# Molecular recognition of a probable acetyltransferase by a minibinder

The target is a probable acetyltransferase from Alphaproteobacteria, and the chain used here may be one domain of it. Its binding site combines strands with exposed backbone, a glycine-rich loop, and helices bearing both nonpolar and charged side chains.

Target sequence: MSTSIRQANATDAEALIACIDAAYAKYASRIFDLPAVSAGTPEEIDQGQVWVITENGKVIAGLFLSAQKGFLKLANLAVHPDHAGKGLGRALMDHAENEAKRQGFGEMRLSTHVGMPENVAMYQYLGWQEYERSGNRVSMRKLLQTPKRRV

The binder has 67 residues, arranged as an N-terminal loop and two helices.

Starting sequence: MSAGSGMLSPEEILRFFEREEREAARRYRAALASGDEGSAERAREERDYLRELQRQHRRHLERAARR

Predicted complex (target, then binder):
């Protein structure tokens, strides 16, 4: 298996945009007010908190993190539909938690959409808890275990 | 101002639960083999919960595909 998680660089932007758009297109028949979910991808890559999974040199999944005051935000997550079922979503979620711990955060947050109840169910299964709803946005958080100072 | 984040396709979510169910079933069998009744019960409950989530999401995917 030649899949690996690495930090994105500027040359990944077009492939990442295509990956995100393909993944979100699966919601087009359900949600008419889909936002421009891939907007700002080059700027986010430049901030150094974007990760990709490649297979045979092609970007097939992406993870976008954003450091905030007091938490690390999971800003975006996408797996190309042609590569579903390979465990890539779980691998990126695990990577995000490891990055939050490495960067010194005790809490992660994300937002998702009320029209995507299967995403909410997945995050709840993974230990995330909803803390707010505002319009169509569902806001969720996960508290992380911090290492003890002395072990 | 993008509102979308942390979202996987409906099919990827189903595959996620299928994979987690297989892992829970593996933990169940290992716990039985080692005689760890507490871990076996938790793994069985997790497997059964994941099966129910999968049934719900498969019905949704089937209805969407008919459109």
């Amino acid at each position: 298996m030649s899949t690996s998680i690495r930090q994105a660089n500027a040359t990944d932007a077009e492939a990442l945009i295509a990956c995100i758009d393909a993944a979100y297109a699966k919601y087009a028949s359900r949600i008419f007010d889909l936002p421009a979910v891939s907007a700002g991808t080059p700027e986010e890559i430049d901030q150094g908190q974007v990760w990709v999974i490649t297979e045979n040199g092609k970007v097939i999944a992406g993870l976008f993190l954003s450091a905030q005051k007091g938490f690390l935000k999971l800003a975006n997550l996408a797996v190309h539909p042609d590569h579903a079922g390979k465990g890539l979503g779980r691998a990126l979620m695990d990577h995000a938690e490891n990055e939050a711990k490495r960067q010194g955060f005790g809490e992660m947050r994300l937002s998702t959409h009320v029209g995507m109840p299967e995403n909410v169910a997945m995050y709840q299964y993974l230990g995330w808890q909803e803390y707010e709803r505002s319009g169509n946005r569902v806001s969720m958080r996960k508290l992380l275990q911090t290492p003890k100072r002395r072990v | 101002m993008s509102a979308g984040s942390g979202m996987l396709s409906p099919e990827e979510i189903l595959r996620f639960f299928e994979r987690e169910e297989r892992e829970a079933a593996r933990r169940y069998r290992a716990a039985l083999a080692s005689g760890d009744e507490g871990s076996a019960e938790r793994a069985r409950e997790e497997r059964d919960y994941l099966r129910e989530l999968q049934r719900q999401h498969r019905r949704h995917l089937e209805r969407a595909a008919r459109r």

All structures and binding outcomes here are computed predictions, with no experimental measurements behind them. Each design is made by mutating the baseline, the best binder so far, and is compared with it.

## The N-terminal loop and the helices beside it

The first design has threonine in place of Met7, a binder loop residue that rests against target Tyr24 and Met116. Engineered into the baseline, the mutation roughly preserves predicted binding and is not kept. Thr7 retains Tyr24 but loses Met116, and binder Ser5 leaves target Ala75. The long methionine side chain appears dispensable.

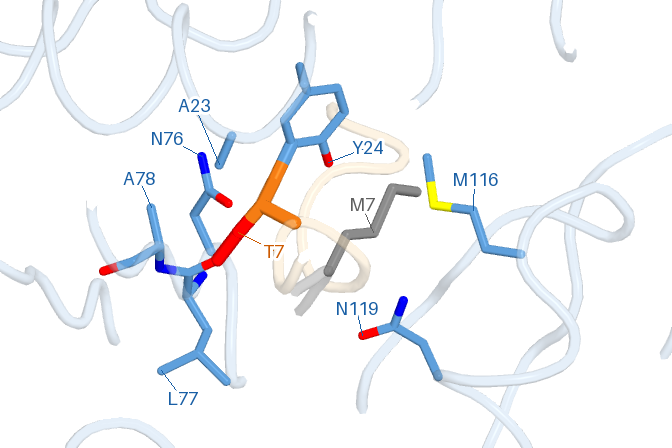
Threonine (orange) in place of binder Met7 (gray), with target residues including Tyr24, Leu77 and Met116 in blue. Only one of the repeated predictions is pictured each time, with dashes for its possible hydrogen bonds; only those that persist from model to model count as bonds in the text.

In helix 2, glutamine goes in place of His57, which lies against target Glu118. Per the model, this probably enhances recognition, and the design becomes the baseline. Gln57 touches the same glutamate, while binder Met7 gains target Tyr27, binder Tyr49 gains target Tyr125, and binder Leu8 loses target Ala78. A flexible amide able to donate hydrogen bonds may suit the carboxylate better than a rigid ring does.

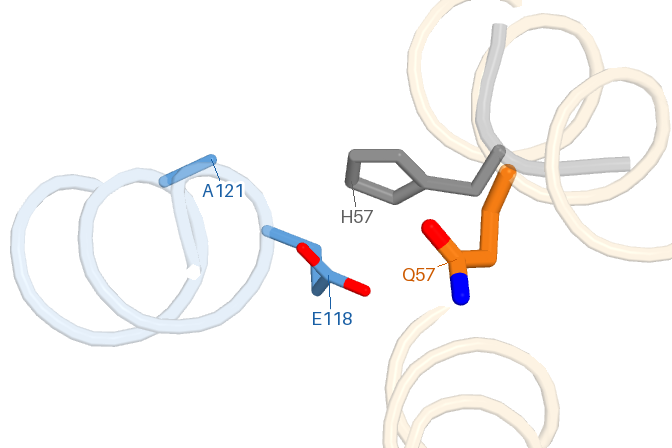
Glutamine in place of His57, beside target Glu118 and Ala121.

Next come valine in place of Met7 and alanine in place of Phe16. The methionine now touches target Tyr24, Tyr27 and Met116, and the phenylalanine, in helix 1, sits among target Arg90, Met122, Tyr125 and Leu126. With both mutations, predicted binding comes out far weaker than for the baseline, and no reliable bound arrangement emerges. Removing the ring from a largely hydrophobic pocket is a plausible cause, although the valine may contribute.

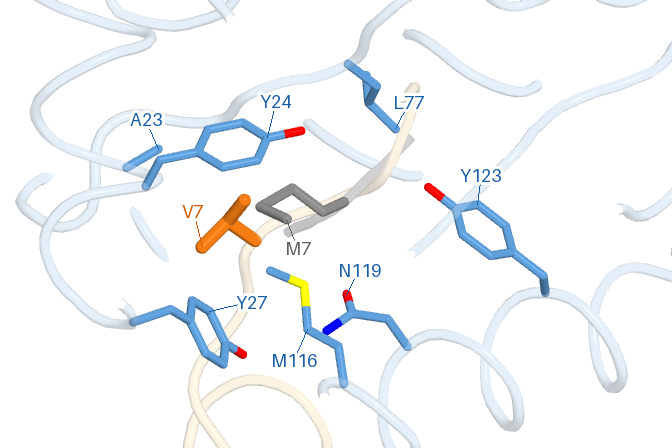
Valine in place of Met7, with target Tyr24, Tyr27 and Met116.

Tyrosine in place of Met7 is paired with serine in place of Ile13, which contacts target Glu118, Asn119 and Met122. Versus the baseline, this design is predicted to bind far worse. Tyr7 reaches new target residues, including Leu34, Pro35 and Val37, while Ser13 hydrogen-bonds to Asn119 but gives up Met122. Lost hydrophobic contact or an awkwardly large ring could be responsible; a wider reach does not ensure a better fit.

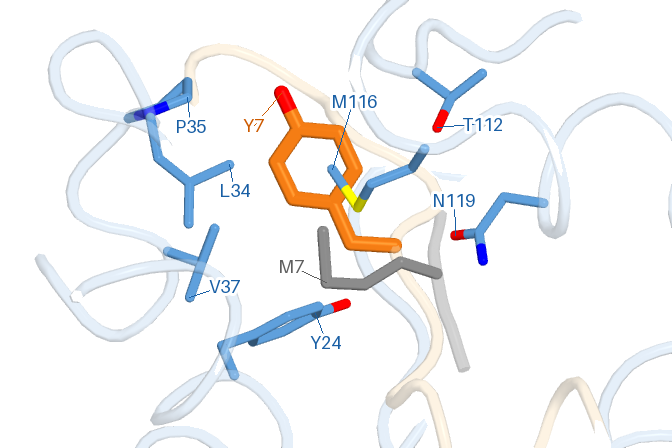
Tyrosine in place of Met7, among target Tyr24, Leu34, Pro35, Val37 and Met116.

## The helical face and its charged neighbors

Another design carries tryptophan in place of Glu20 and proline in place of His60. The glutamate forms a salt bridge with target Arg90 and a hydrogen bond with target Tyr125, whereas the histidine only grazes target Arg30 and Glu118. This form of the binder is expected to grip far less tightly, and its position on the target is uncertain. Tryptophan cannot supply the charge pair and proline tends to break helices, so either could do the damage.

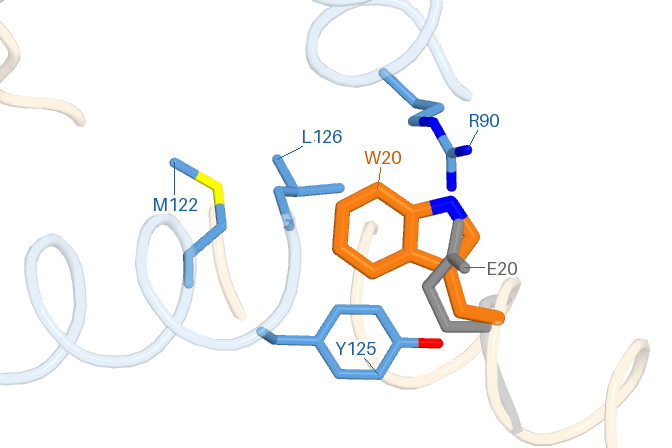
Tryptophan in place of Glu20, overlaid on the baseline's pose, near target Arg90 and Tyr125.

Phenylalanine now stands in place of both Gln57, the neighbor of target Glu118, and the lightly engaged His60. Built into the baseline, these mutations loosen predicted binding. Phe57 stays against Glu118 and Phe60 meets target Arg30 and Pro117, but binder Arg19 and Tyr49 lose target Gly87 and Tyr125, respectively. Nonpolar rings may be poor company for this charged patch.

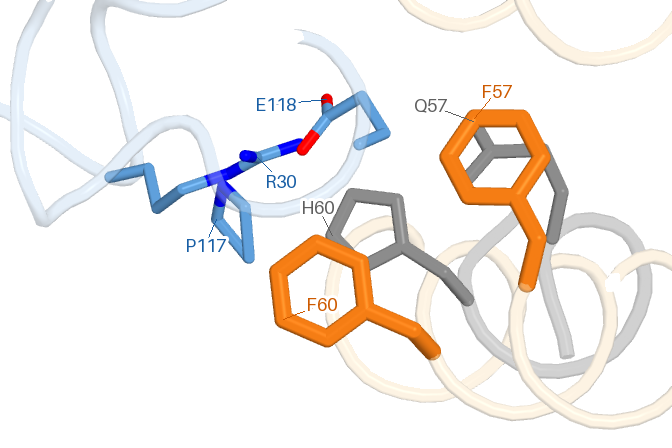
Phenylalanine in place of Gln57 and His60, with target Arg30, Pro117 and Glu118.

In helix 1, aspartate goes in place of both Arg15, which lies along target Ala84 and Gly85, and Phe16, which occupies the pocket at target Met122. Per the model, the pair probably impairs recognition severely, leaving no well-defined complex. Burying a carboxylate where a ring was is likely to be costly, and the adjacent charge reversal may add to the cost.

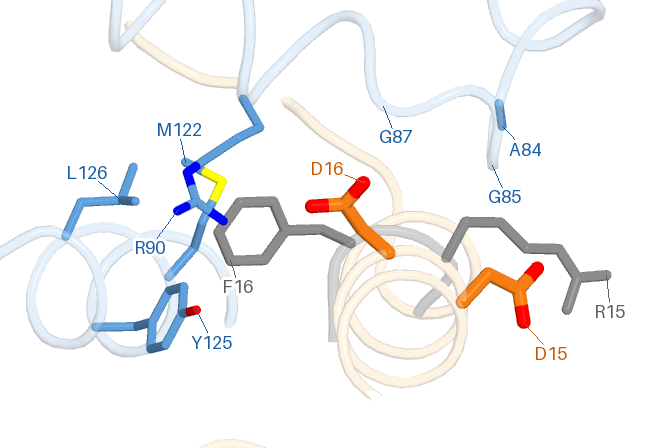
Aspartate in place of Arg15 and Phe16, with target Ala84, Gly85, Arg90, Met122 and Tyr125.

The next design has phenylalanine in place of Leu50, which touches target Tyr125, and of His60, near target Arg30 and Glu118. With these mutations, computed binding comes out much weaker than for the baseline. Phe50 keeps Tyr125 and Phe60 meets target Tyr27 and Arg30, but binder Phe16 and Phe17 lose target Arg90 and Ala121, respectively. The added bulk on helix 2 may unseat helix 1.

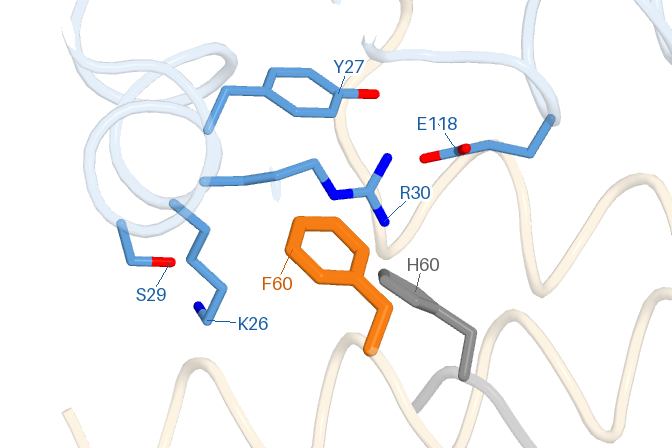
Phenylalanine in place of His60, with target Tyr27, Arg30 and Glu118.

Methionine in place of Gln57, beside target Glu118, comes with lysine in place of Arg67, which has no steady contact with the target. Versus the baseline, the design binds far worse in the model. Met57 still touches Glu118, Lys67 remains free, and binder Phe17 gains target Tyr125. Losing the polar amide may matter, but the contacts do not explain so large a drop.

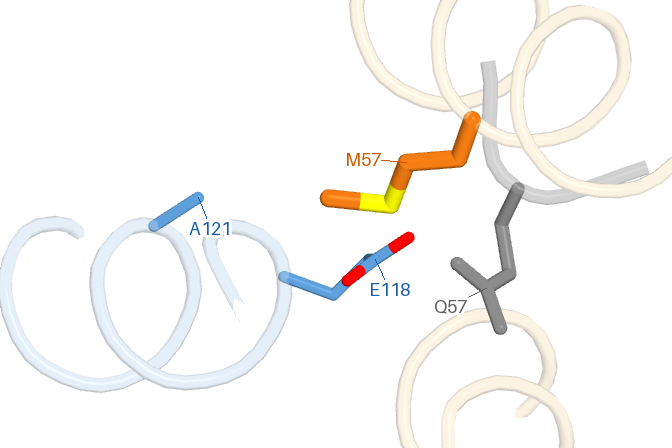
Methionine in place of Gln57, beside target Glu118 and Ala121.

## The loop and the start of helix 1

Threonine in place of Met7 returns, now in the Gln57 baseline, where the methionine touches target Tyr24, Tyr27 and Met116 and its backbone hydrogen-bonds to target Tyr123. This form is predicted to grip the target more tightly and becomes the baseline. Thr7 keeps Tyr24 and Met116 and forms a backbone-to-backbone hydrogen bond with target Leu77. The shorter residue may let the loop settle against that strand. The bond was absent when the same mutation was neutral, suggesting that its value depends on the rest of the binder.

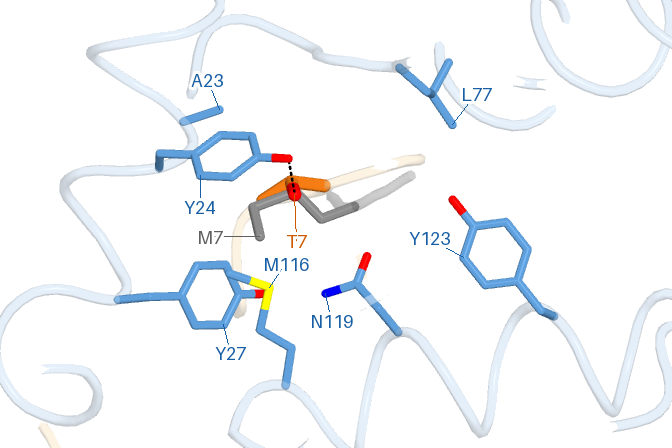
Threonine in place of Met7, with target Tyr24, Tyr27, Leu77, Met116 and Tyr123.

Serine in place of Glu11 accompanies tyrosine in place of Glu12. Glu11 merely brushes target Ala84, while Glu12 contacts target Val79 and Ala84 and hydrogen-bonds to the target backbone at Gly85 and Gly89. Introduced into the baseline, the mutations greatly loosen predicted binding, and the binder has no dependable placement. Tyrosine may be too bulky beside the glycine-rich loop, though its effect cannot be separated from the serine's.

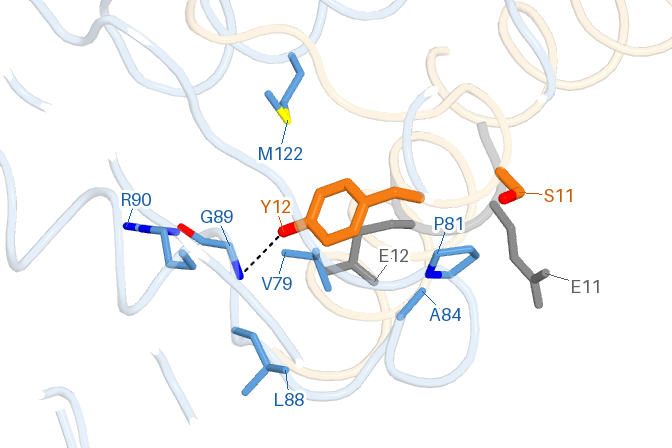
Serine in place of Glu11 and tyrosine in place of Glu12, near target Val79, Ala84 and Gly89.

Glycine in place of Thr7, which touches target Tyr24 and Met116, is combined with phenylalanine in place of Tyr49, which touches target Tyr125. Per the model, recognition probably stays intact, and the baseline is unchanged. Gly7 makes backbone hydrogen bonds with target Tyr24, Leu77 and Val79, although binder Leu8 loses its bond to target Asn119. Phe49 keeps Tyr125. Backbone bonding may offset the lost side chain at position 7.

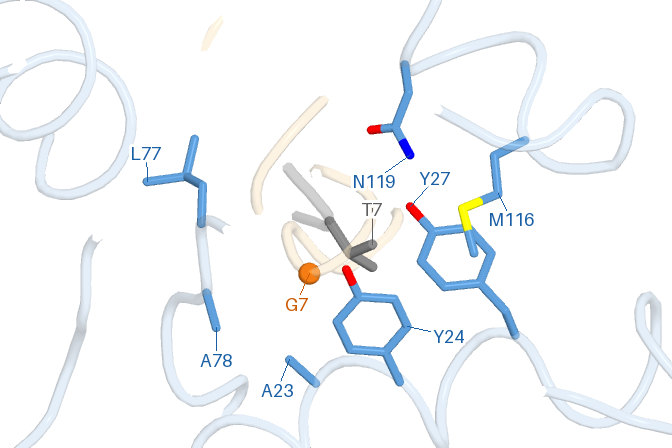
Glycine in place of Thr7, with target Tyr24, Leu77 and Met116.

A single mutation puts serine in place of Glu12, the hydrogen-bond partner of target Gly85 and Gly89. With it, predicted binding comes out about equal to the baseline, so Glu12 stays. Ser12 only skims target Pro81 and Ala84. The glutamate's bonds thus seem to bring little net gain, which makes their loss an unlikely explanation for the earlier result with Tyr12.

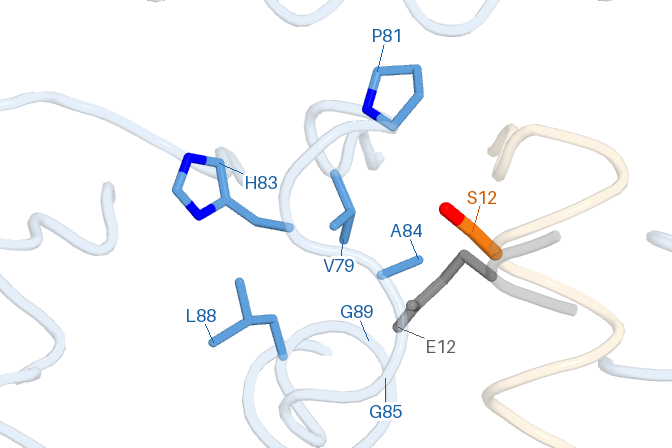
Serine in place of Glu12, with target Pro81, Ala84, Gly85 and Gly89.

## Around target Tyr123 and Tyr125

Tyrosine in place of Phe16 adds just a hydroxyl to the ring lying among target Arg90, Met122, Tyr125 and Leu126. Versus the baseline, it is predicted to bind far worse. Tyr16 keeps all those neighbors and also touches target Gly89. Here position 16 is changed alone, and the likely reason is that the pocket offers the hydroxyl too little room or no hydrogen-bond partner.

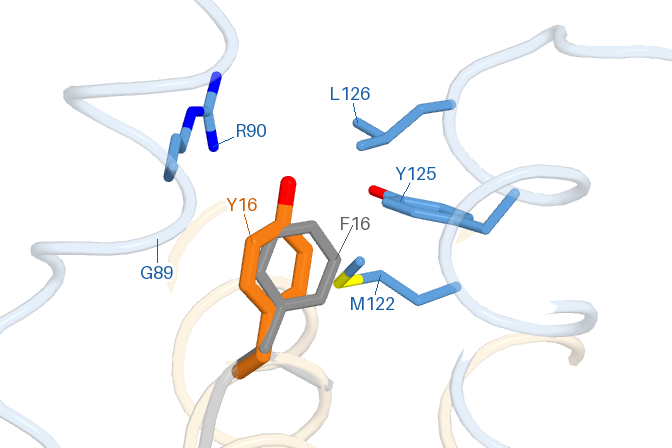
Tyrosine in place of Phe16, among target Gly89, Arg90, Met122, Tyr125 and Leu126.

Alanine in place of Gly6, whose backbone hydrogen-bonds to target Tyr123, is joined by phenylalanine in place of Leu50, beside target Tyr125. This form grips much less tightly in the model. Ala6 adds contact with target Leu110 and a backbone bond with target Ser111, and Phe50 keeps Tyr125. However, binder Thr7 loses its bond to target Leu77, and binder Leu8 and Phe16 lose target Val79 and Arg90, respectively. The methyl group may displace the loop, but Phe50 is also suspect, since both designs containing it lose that Arg90 contact.

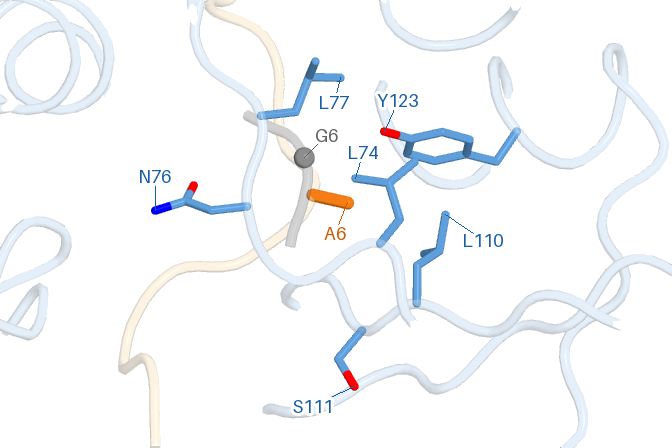
Alanine in place of Gly6, with target Leu77, Leu110, Ser111 and Tyr123.

Helix 2 next receives lysine in place of Glu46, which hydrogen-bonds to target Tyr125, and arginine in place of His60, which lightly touches target Arg30, Pro117 and Glu118. Engineered into the baseline, the mutations tighten predicted binding, and both are carried forward. Lys46 lies against Tyr125 without the hydrogen bond, and Arg60 settles onto Pro117 and Glu118. A long, positive side chain plausibly complements Glu118, but neither mutation is tested alone.

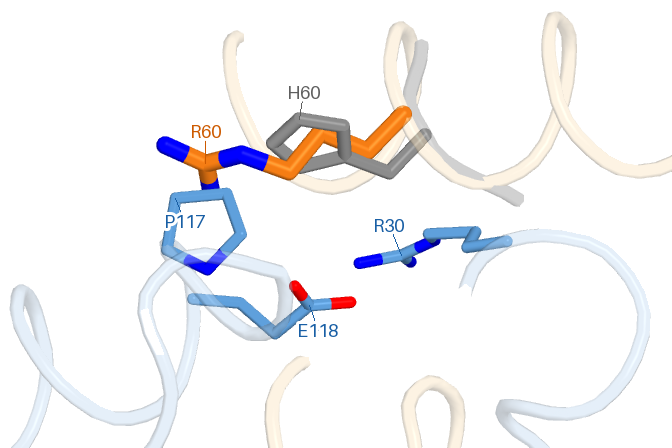
Arginine in place of His60, with target Arg30, Pro117 and Glu118.

Aspartate in place of Phe16 is then tried by itself, removing the ring from target Arg90, Met122, Tyr125 and Leu126. Per the model, it probably impairs recognition greatly, and no trustworthy bound structure results. Even with Arg90 nearby, a small charged group appears unable to stand in for a hydrophobic ring.

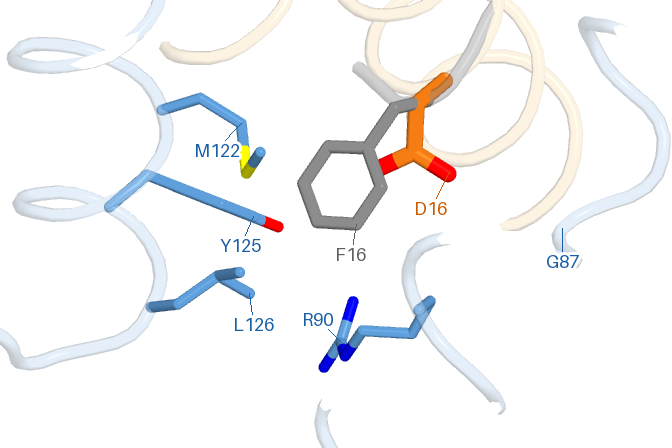
Aspartate in place of Phe16, with target Arg90, Met122, Tyr125 and Leu126.

## The interface as a whole

The best design has threonine in place of Met7, lysine in place of Glu46, glutamine in place of His57 and arginine in place of His60. It is predicted to bind far better than the starting design, and its interface is modelled with confidence.

Final sequence: MSAGSGTLSPEEILRFFEREEREAARRYRAALASGDEGSAERAREKRDYLRELQRQQRRRLERAARR

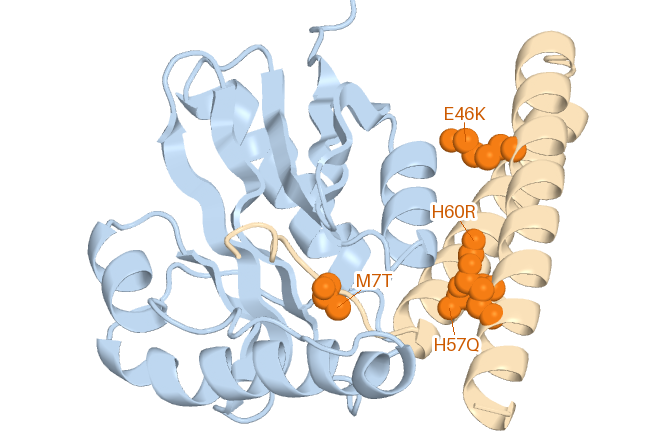
The final complex, with the target pale blue, the binder pale orange and side chains that differ from the start as orange spheres.

The predictions most clearly favor phenylalanine at binder position 16, against target Met122, Tyr125 and Leu126. Around it, the binder's nonpolar Leu8, Ile13 and Phe17 cover Met122, and its Glu20 pairs with target Arg90, although these are not tested individually. In the binder loop, the predictions favor keeping Gly6 and having a small residue at position 7, such as threonine, whose backbone can pair with target Leu77. Near target Glu118 they favor polar or positive side chains: Gln57, which hydrogen-bonds to it in the final design, and Arg60, introduced together with Lys46. Binder position 12 accepts glutamate or serine.

The predictions argue against a hydroxyl or a negative charge at binder position 16. With less certainty, because the mutations come in pairs, they also disfavor aromatic rings at positions 7, 12, 20 and 50, nonpolar residues at 57 and 60, and proline within helix 2.